Biochemist: The target is a phosphoribosyltransferase, possibly just one domain of it. The site combines a helix face rich in alanine with several acidic side chains and some neighbouring strand and loop. How does a nanobody cover such small greasy groups while satisfying the polar ones around them?

The target sequence: MKIRNYSWNDFDAAVMASQRPEGKSLYGLPRGGLIFAVALSHKYNLPLIDYPDSHTILIDDIADKGKNIYKARQQFGLLTAVVLVKRHSCRASNILFIEEVKTEDWIVFPWENKEKAQEDYRQYISRK

The starting nanobody: QVQLQESGGGLVQPGGSLRLSCAASGFTSKYVAMGWFRQAPGKEREFVAASITGATFTNYADSVKGRFTISTDNAKNTVYLQMNSLNSGDTAVYYCAATEGNSWSFSSASRYKYWGQGTQVTVSS

Predicted structure:
Amino acid sequence: MKIRNYSWNDFDAAVMASQRPEGKSLYGLPRGGLIFAVALSHKYNLPLIDYPDSHTILIDDIADKGKNIYKARQQFGLLTAVVLVKRHSCRASNILFIEEVKTEDWIVFPWENKEKAQEDYRQYISRK
Amino acid sequence: QVQLQESGGGLVQPGGSLRLSCAASGFTSKYVAMGWFRQAPGKEREFVAASITGATFTNYADSVKGRFTISTDNAKNTVYLQMNSLNSGDTAVYYCAATEGNSWSFSSASRYKYWGQGTQVTVSS
């Protein structure tokens, strides 16, 4: 397991490679999902909303175990999610992704503080 | 206008290695999705690996994970497929495929607009 730096170029390529989400609005899962949601909102002219409905697409940065998606679905219904990265081990249904990975690499997205991200990684590996 | 040229195929013994190359030209986008597919006689074309030029994304079919590595040379718009630990099940015509944007799934052949003519890989003892 190692740190993988996800660059702004990677993010730009991911937005370029995306398809228009099949819905009427976007809900970014805080905090990490918000930046991808803003990019998709601008690219596809889809509104960002604070309270999802049945036509809302959930947006997140990574689906590791799917906890944040599960929480949102318990509150708002069985909504489709779109993520930048999905781990192969994530079993949640109806997740569209730019990239699926089998590695356990710790992904640091370009908007994150590098020092804090390294500390979060150290805490994560200390629990294994 | 867009052209894809594969090279590097050939005959190899089981356990051997080959490196395929695909040179791409005529694209105007900074980022191009590029993939490798293969087709054995009498079978459907199947996904092998994909990435995007200018980014670090990689995706692999389960049957090749750990044995095959995709990489890119962004300066030359070239994608490579390093194939190690080859076995008879890897015998096929290997196709390079590409598209500019609008690709949600790297593994779906229908998402790729441009295709090379293929290069034969034969694994036999």
């Amino acid at each position: 397991m190692k740190i993988r730096n996800y660059s702004w170029n990677d993010f730009d390529a991911a937005v370029m490679a995306s398809q228009r989400p099949e819905g009427k609005s976007l809900y970014g899962l805080p905090r990490g999902g918000l930046i991808f949601a803003v990019a998709l909102s601008h690219k596809y002219n889809l509104p960002l909303i604070d309270y999802p409905d049945s036509h809302t697409i959930l947006i997140d940065d990574i689906a590791d175990k799917g906890k944040n998606i599960y929480k949102a679905r318990q509150q708002f219904g069985l909504l489709t999610a779109v993520v930048l990265v999905k781990r192969h081990s994530c079993r949640a249904s109806n997740i569209l992704f730019i990239e699926e990975v089998k590695t356990e690499d710790w992904i640091v997205f370009p908007w994150e503080n590098k020092e804090k991200a390294q500390e979060d990684y150290r805490q994560y590996i200390s629990r294994k | 206008q867009v052209q894809l040229q594969e090279s590097g195929g050939g005959l190899v013994q089981p356990g051997g290695s080959l490196r395929l190359s695909c040179a791409a030209s005529g694209f105007t986008s900074k980022y191009v999705a590029m993939g490798w597919f293969r087709q054995a006689p009498g079978k459907e074309r199947e996904f092998v690996a994909a990435s995007i030029t200018g980014a670090t994304f990689t995706n692999y079919a389960d049957s090749v994970k750990g044995r095959f590595t995709i990489s890119t040379d962004n300066a030359k718009n070239t994608v490579y497929l390093q194939m190690n630990s080859l076995n008879s099940g890897d015998t096929a015509v290997y196709y390079c495929a590409a598209t500019e944007g609008n690709s949600w799934s790297f593994s779906s052949a229908s998402r790729y607009k441009y295709w090379g003519q293929g290069t034969q890989v034969t694994v036999s003892s």

Structural biologist: That starting binder has no reliable pose. All structures and outcomes here are computed, not measured. Numbering runs sequentially along each chain, with no antibody scheme, and each swap is made in the binder's parent sequence, the best design so far.

Biochemist: Is T56D, in CDR2, a neutral change for binding?

Structural biologist: No, it's predicted to be detrimental. Aspartate adds negative charge, but neither version docks convincingly, so I can't blame a particular contact.

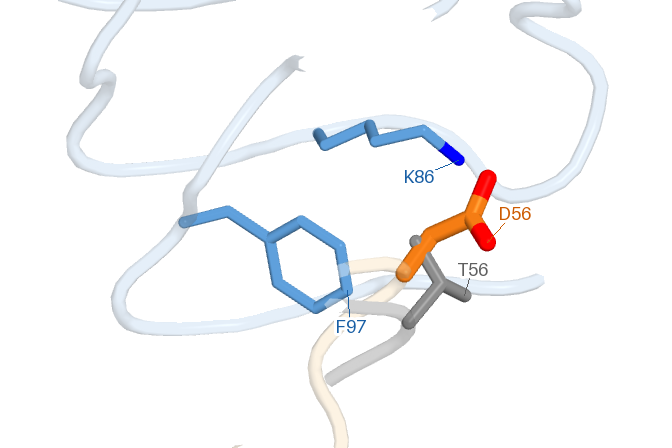
T56D near target K86 and F97, with the old binder laid onto the new pose; in close-ups the old side chain is gray, the new one orange and target residues blue. Each close-up shows one of several predicted models, with close polar atoms joined by dashes; the discussion ignores those that don't recur across predictions.

Biochemist: Does W104R, in CDR3, make a better or a worse binder?

Structural biologist: A worse one, in the prediction. A broad aromatic ring gives way to a flexible cation, but the pose remains too uncertain to explain the result.

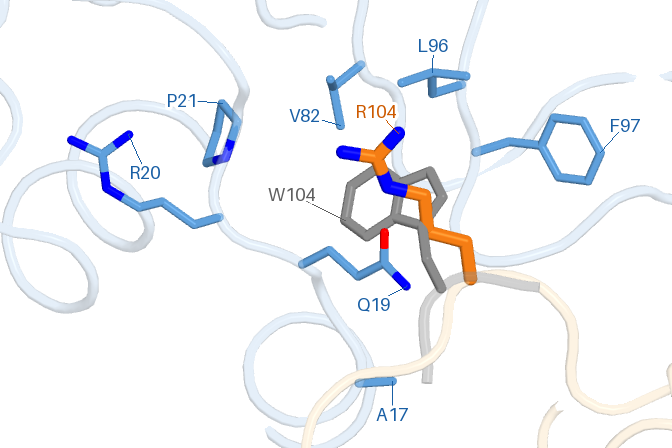
W104R with target residues including A17, Q19, V82 and F97.

Biochemist: Is T56P an upgrade or a downgrade?

Structural biologist: A predicted downgrade. Proline removes both a hydroxyl and a backbone NH, though again there's no trustworthy pose to interpret.

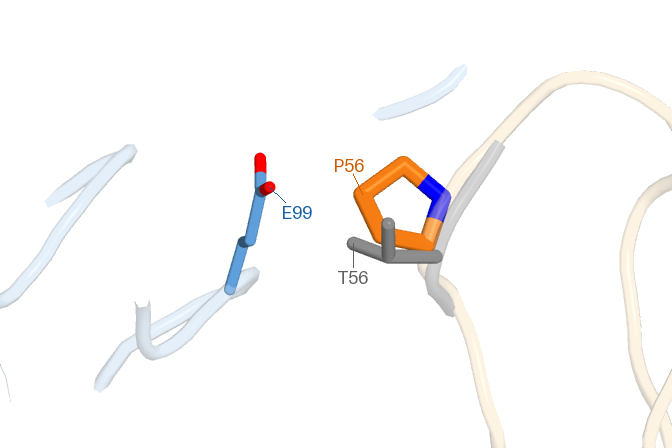
T56P near target E99, with the old binder laid onto the new pose.

Biochemist: Is N102G, in CDR3, going to bind worse?

Structural biologist: No, it's expected to bind better, and it becomes the parent sequence. A credible pose now appears, with the glycine making a backbone-to-backbone hydrogen bond to target M16. Dropping the side chain may let the loop bend into place against the helix.

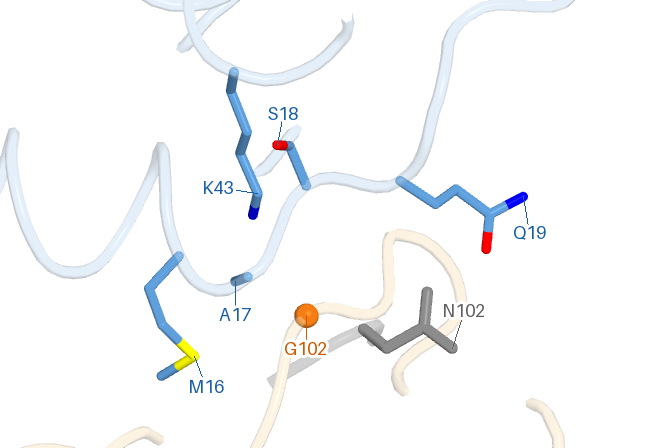
N102G with target M16, A17, S18, Q19 and K43.

Biochemist: Is I52L, in CDR2, a gain or a loss?

Structural biologist: Seemingly a loss, as modelled. Isoleucine only grazes target A13 and A17, yet with leucine the pose becomes unreliable. The two are isomers, so the position of the branch may matter.

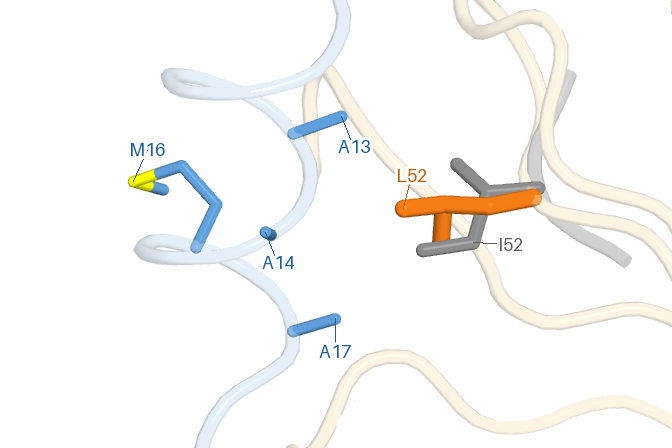
I52L with target A13, A14, M16 and A17.

Biochemist: Is S103D, in CDR3, neutral?

Structural biologist: No, it's predicted to be strongly detrimental. The serine's backbone hydrogen-bonds to the backbones of target A17 and S18, while the aspartate design has no dependable pose. A carboxylate may be hard to accommodate so near the target's main chain.

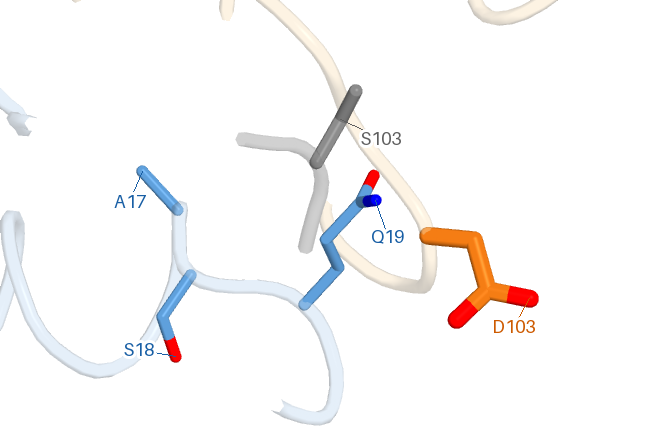
S103D laid onto the earlier design's pose, with target A17, S18 and Q19.

Biochemist: Better or worse with A55M, in CDR2?

Structural biologist: Far worse, by prediction. Alanine lightly brushes target N9, D10 and A13, and with methionine the docking is no longer credible. I infer there's little room for a long side chain.

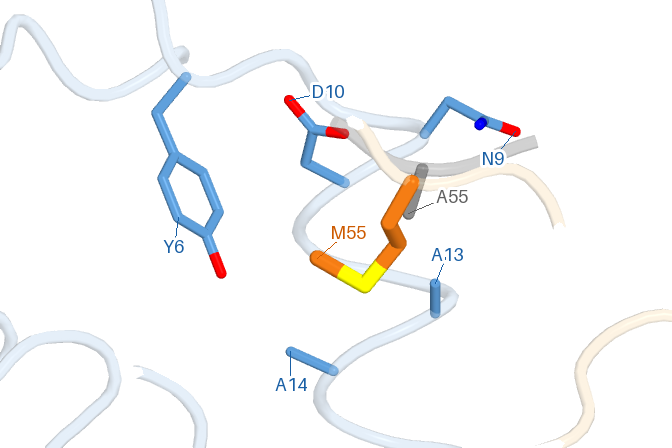
A55M with target Y6, N9, D10, A13 and A14.

Biochemist: And T56K, upgrade or downgrade?

Structural biologist: A large predicted downgrade. In this parent sequence, threonine rests against target D10 and hydrogen-bonds to it through both backbone and side chain. Lysine offers a complementary charge, yet leaves no convincing pose. With aspartate and proline also faring worse earlier, the short hydroxyl-bearing side chain seems to be what fits.

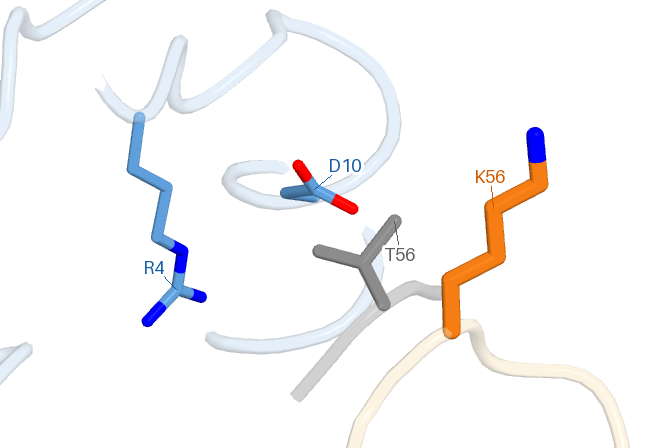
T56K with target R4 and D10.

Biochemist: Will F57I, in CDR2, bind worse?

Structural biologist: No, far better in the model, so we carry it forward alongside N102G. Isoleucine keeps phenylalanine's packing against target A13, A14, I98 and E99, but no longer leans on D10. Binder Y31, N59 and S105 gain hydrogen bonds to the backbones of target N9, E100 and F97, respectively, while binder R111 loses one to Q19. The smaller hydrophobe probably lets the surfaces seat more snugly.

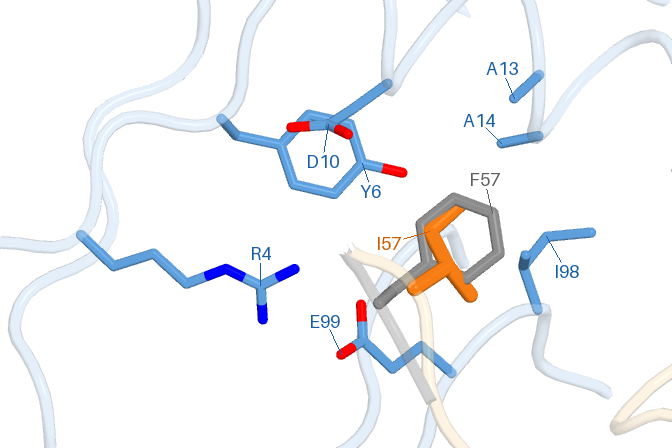
F57I with target residues including D10, A13, A14, I98 and E99.

Biochemist: Gain or loss for I57T?

Structural biologist: A predicted loss. Threonine still reaches target I98 and E99 but lets go of A13 and A14, and binder R111 regaining its bond to Q19 doesn't compensate. It is branched like isoleucine, but presumably too short and polar to span the patch.

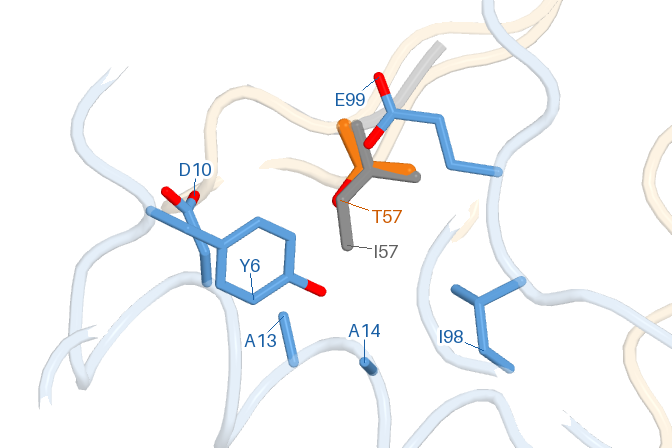
I57T with target residues including A13, A14, I98 and E99.

Biochemist: Is N59H, in CDR2, a neutral swap?

Structural biologist: No, the prediction is markedly detrimental. Asparagine hydrogen-bonds to the backbones of target I98 and E100 and lies against E99, whereas histidine merely skims E100. Binder S105 also loses its hold on target F97. The ring apparently can't reproduce the amide's bonding geometry.

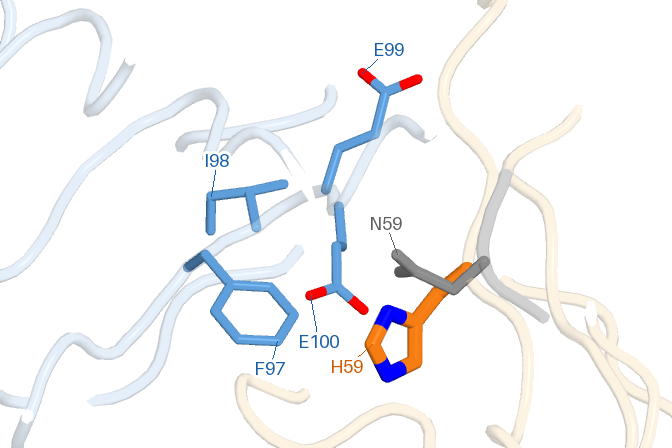
N59H with target F97, I98, E99 and E100.

Biochemist: Does S103P give a better or a worse binder?

Structural biologist: A better one, as computed, and it joins the parent sequence. Serine's backbone bond to target A17 goes, and proline nestles against Q19. Binder W104 takes up backbone bonding to A17, and its packing moves from target S18, Q19 and V82 to M16 and A17. Proline may stiffen the loop in a shape that presents the tryptophan to the helix.

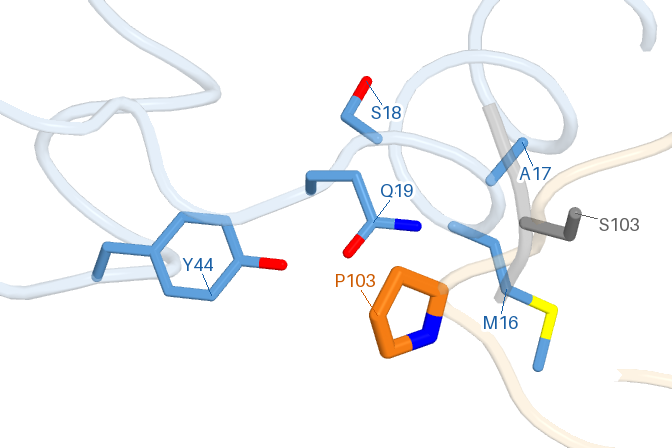
S103P with target M16, A17, S18, Q19 and Y44, with the old binder laid onto the new pose.

Biochemist: Is K113D, in CDR3, an upgrade or a downgrade?

Structural biologist: A modelled downgrade. Neither residue touches the target consistently, but binder W104 slips from target M16 and A17 back to S18, Q19 and V82, and binder P103 leaves Q19. The charge reversal may act indirectly through the loop's shape.

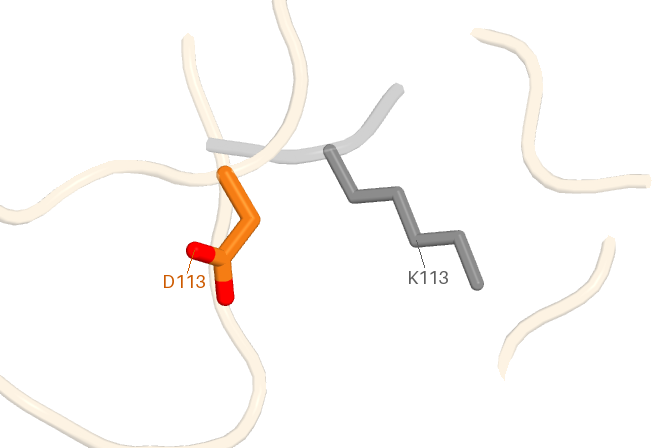
K113D, with no target residue close enough to be drawn.

Biochemist: Will A109P, also in CDR3, bind worse?

Structural biologist: Yes, it's expected to. Neither alanine nor proline makes lasting target contact. Binder T58 loses its backbone hydrogen bond to target E99, but the contacts don't reveal why.

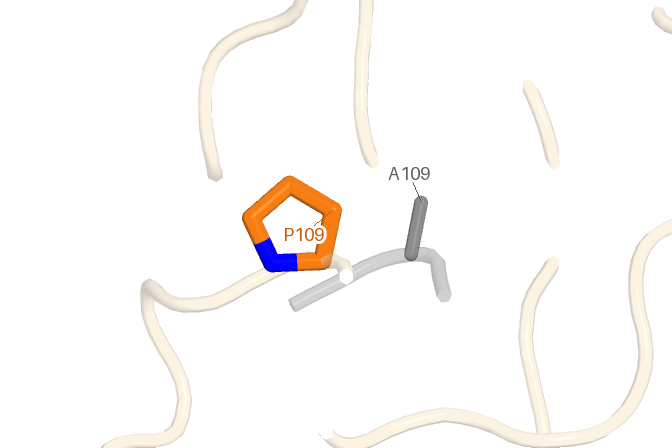
A109P, with no target residue close enough to be drawn.

Biochemist: Is S105E, in the same loop, a gain or a loss?

Structural biologist: Seemingly a loss, going by the prediction. Serine just grazes target Q19, and glutamate finds no steady partner. Binder D62 gains a salt bridge to target K102, but binder P103 leaves Q19 and W104 shifts from target M16 and A17 to S18 and Q19. That rearrangement may outweigh the new ion pair.

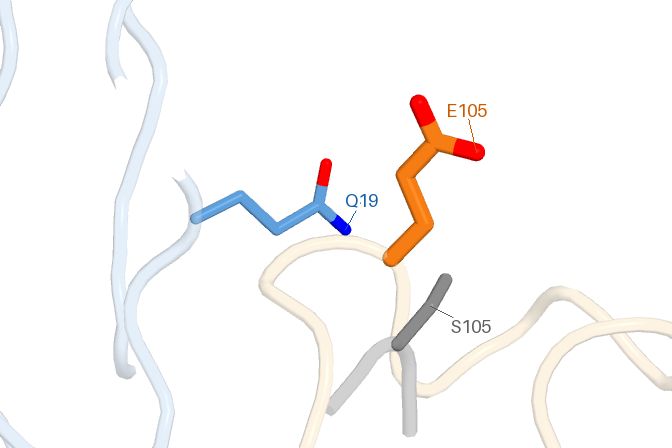
S105E with target Q19.

Biochemist: Is G102S neutral for binding?

Structural biologist: No, it's predicted to be very detrimental. In this parent sequence glycine hardly meets target M16, while serine hydrogen-bonds to the backbones of M16 and S18 and touches A17. However, binder P103 loses Q19, and W104 abandons M16 and A17 for S18, Q19 and V82. The added bonds seem to come at the expense of the neighbours' fit.

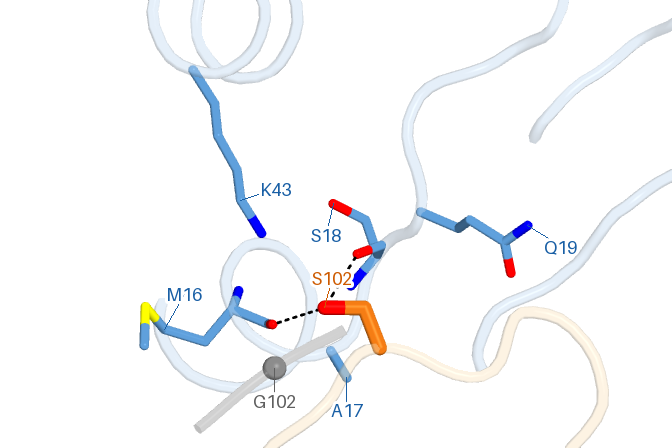
G102S with target M16, A17, S18, Q19 and K43.

Biochemist: Better or worse with G102F?

Structural biologist: Much worse, in the model. The ring covers target M16 and A17, which glycine scarcely engages, but binder W104 loses M16, P103 loses Q19, and T58 loses its bond to target E99. Asparagine, serine and phenylalanine all trail glycine, suggesting that this position needs backbone freedom or empty space.

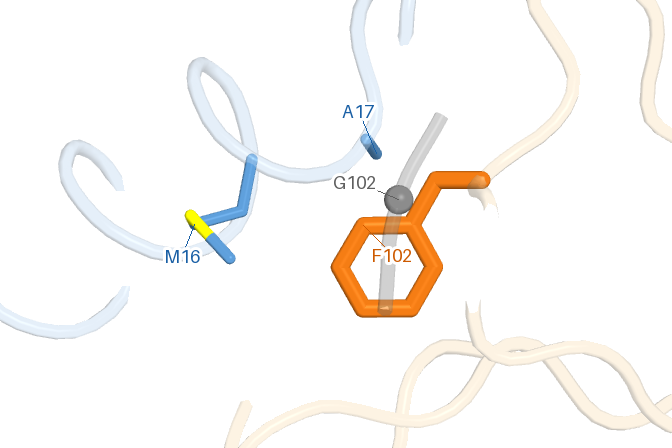
G102F with target M16 and A17.

Biochemist: Is Y31P, in CDR1, an upgrade or a downgrade?

Structural biologist: A steep predicted downgrade. Tyrosine hydrogen-bonds to target N9 and D12 and lies across those residues, A13 and M16. Proline keeps none of this, and the pose shifts: binder T56 comes off target D10, and I57 leaves A13 and A14, picking up Y6. The tyrosine probably anchors the nanobody along the helix.

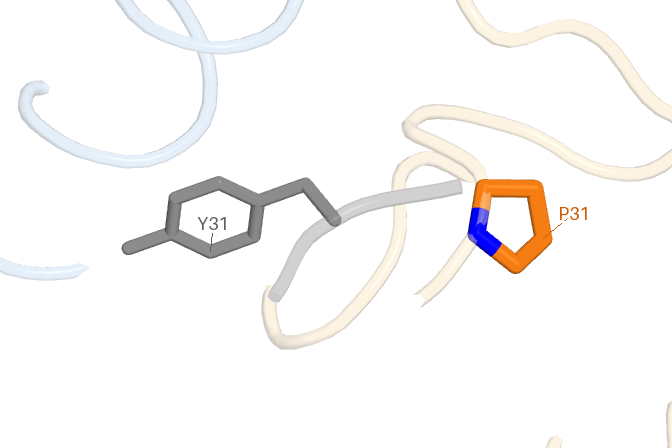
Y31P, with the old binder laid onto the new pose and no target residue close enough to be drawn.

Biochemist: Which design comes out best overall?

Structural biologist: The one carrying N102G, F57I and S103P. It is predicted to bind far better than the start, though its modelled interface is only moderately confident.

Its sequence: QVQLQESGGGLVQPGGSLRLSCAASGFTSKYVAMGWFRQAPGKEREFVAASITGATITNYADSVKGRFTISTDNAKNTVYLQMNSLNSGDTAVYYCAATEGGPWSFSSASRYKYWGQGTQVTVSS

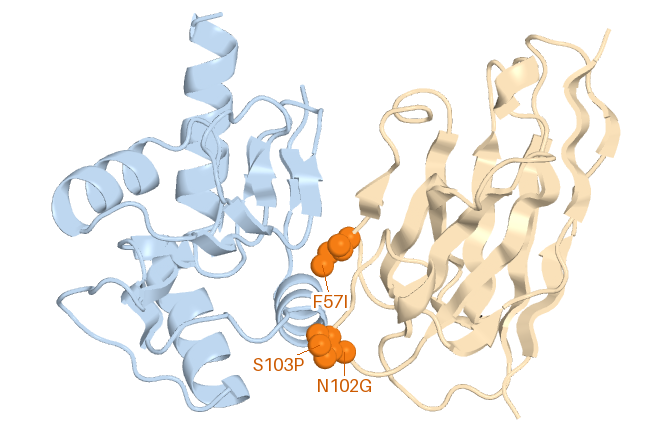
The whole final complex, with the target pale blue, the binder pale orange and the side chains that differ from the start as orange spheres.

Biochemist: So what does this target want from a binder?

Structural biologist: The predictions favor close shape matching along the helix, with neutral hydrogen-bonding groups around it. Binder Y31 supplies a ring and hydroxyl for the stretch from target N9 to M16. Binder I57, a medium-sized branched hydrophobe, links target A13 and A14 to I98 and E99, with binder I52 also covering A13. Binder T56 offers a short hydroxyl to target D10, and N59 an amide to the backbones of target I98 and E100. In CDR3, they favor glycine at 102, proline at 103 and tryptophan at 104, with the tryptophan settled on target M16 and A17.

They disfavor bulk at binder position 55, a ring at 57 or 59, and every side chain tried at 102. Acidic swaps at 56, 103, 105 and 113 all fare worse, as do lysine at 56 and proline at 31, 56 or 109. An extra contact is no predicted bargain when it pulls the neighbouring residues off the helix.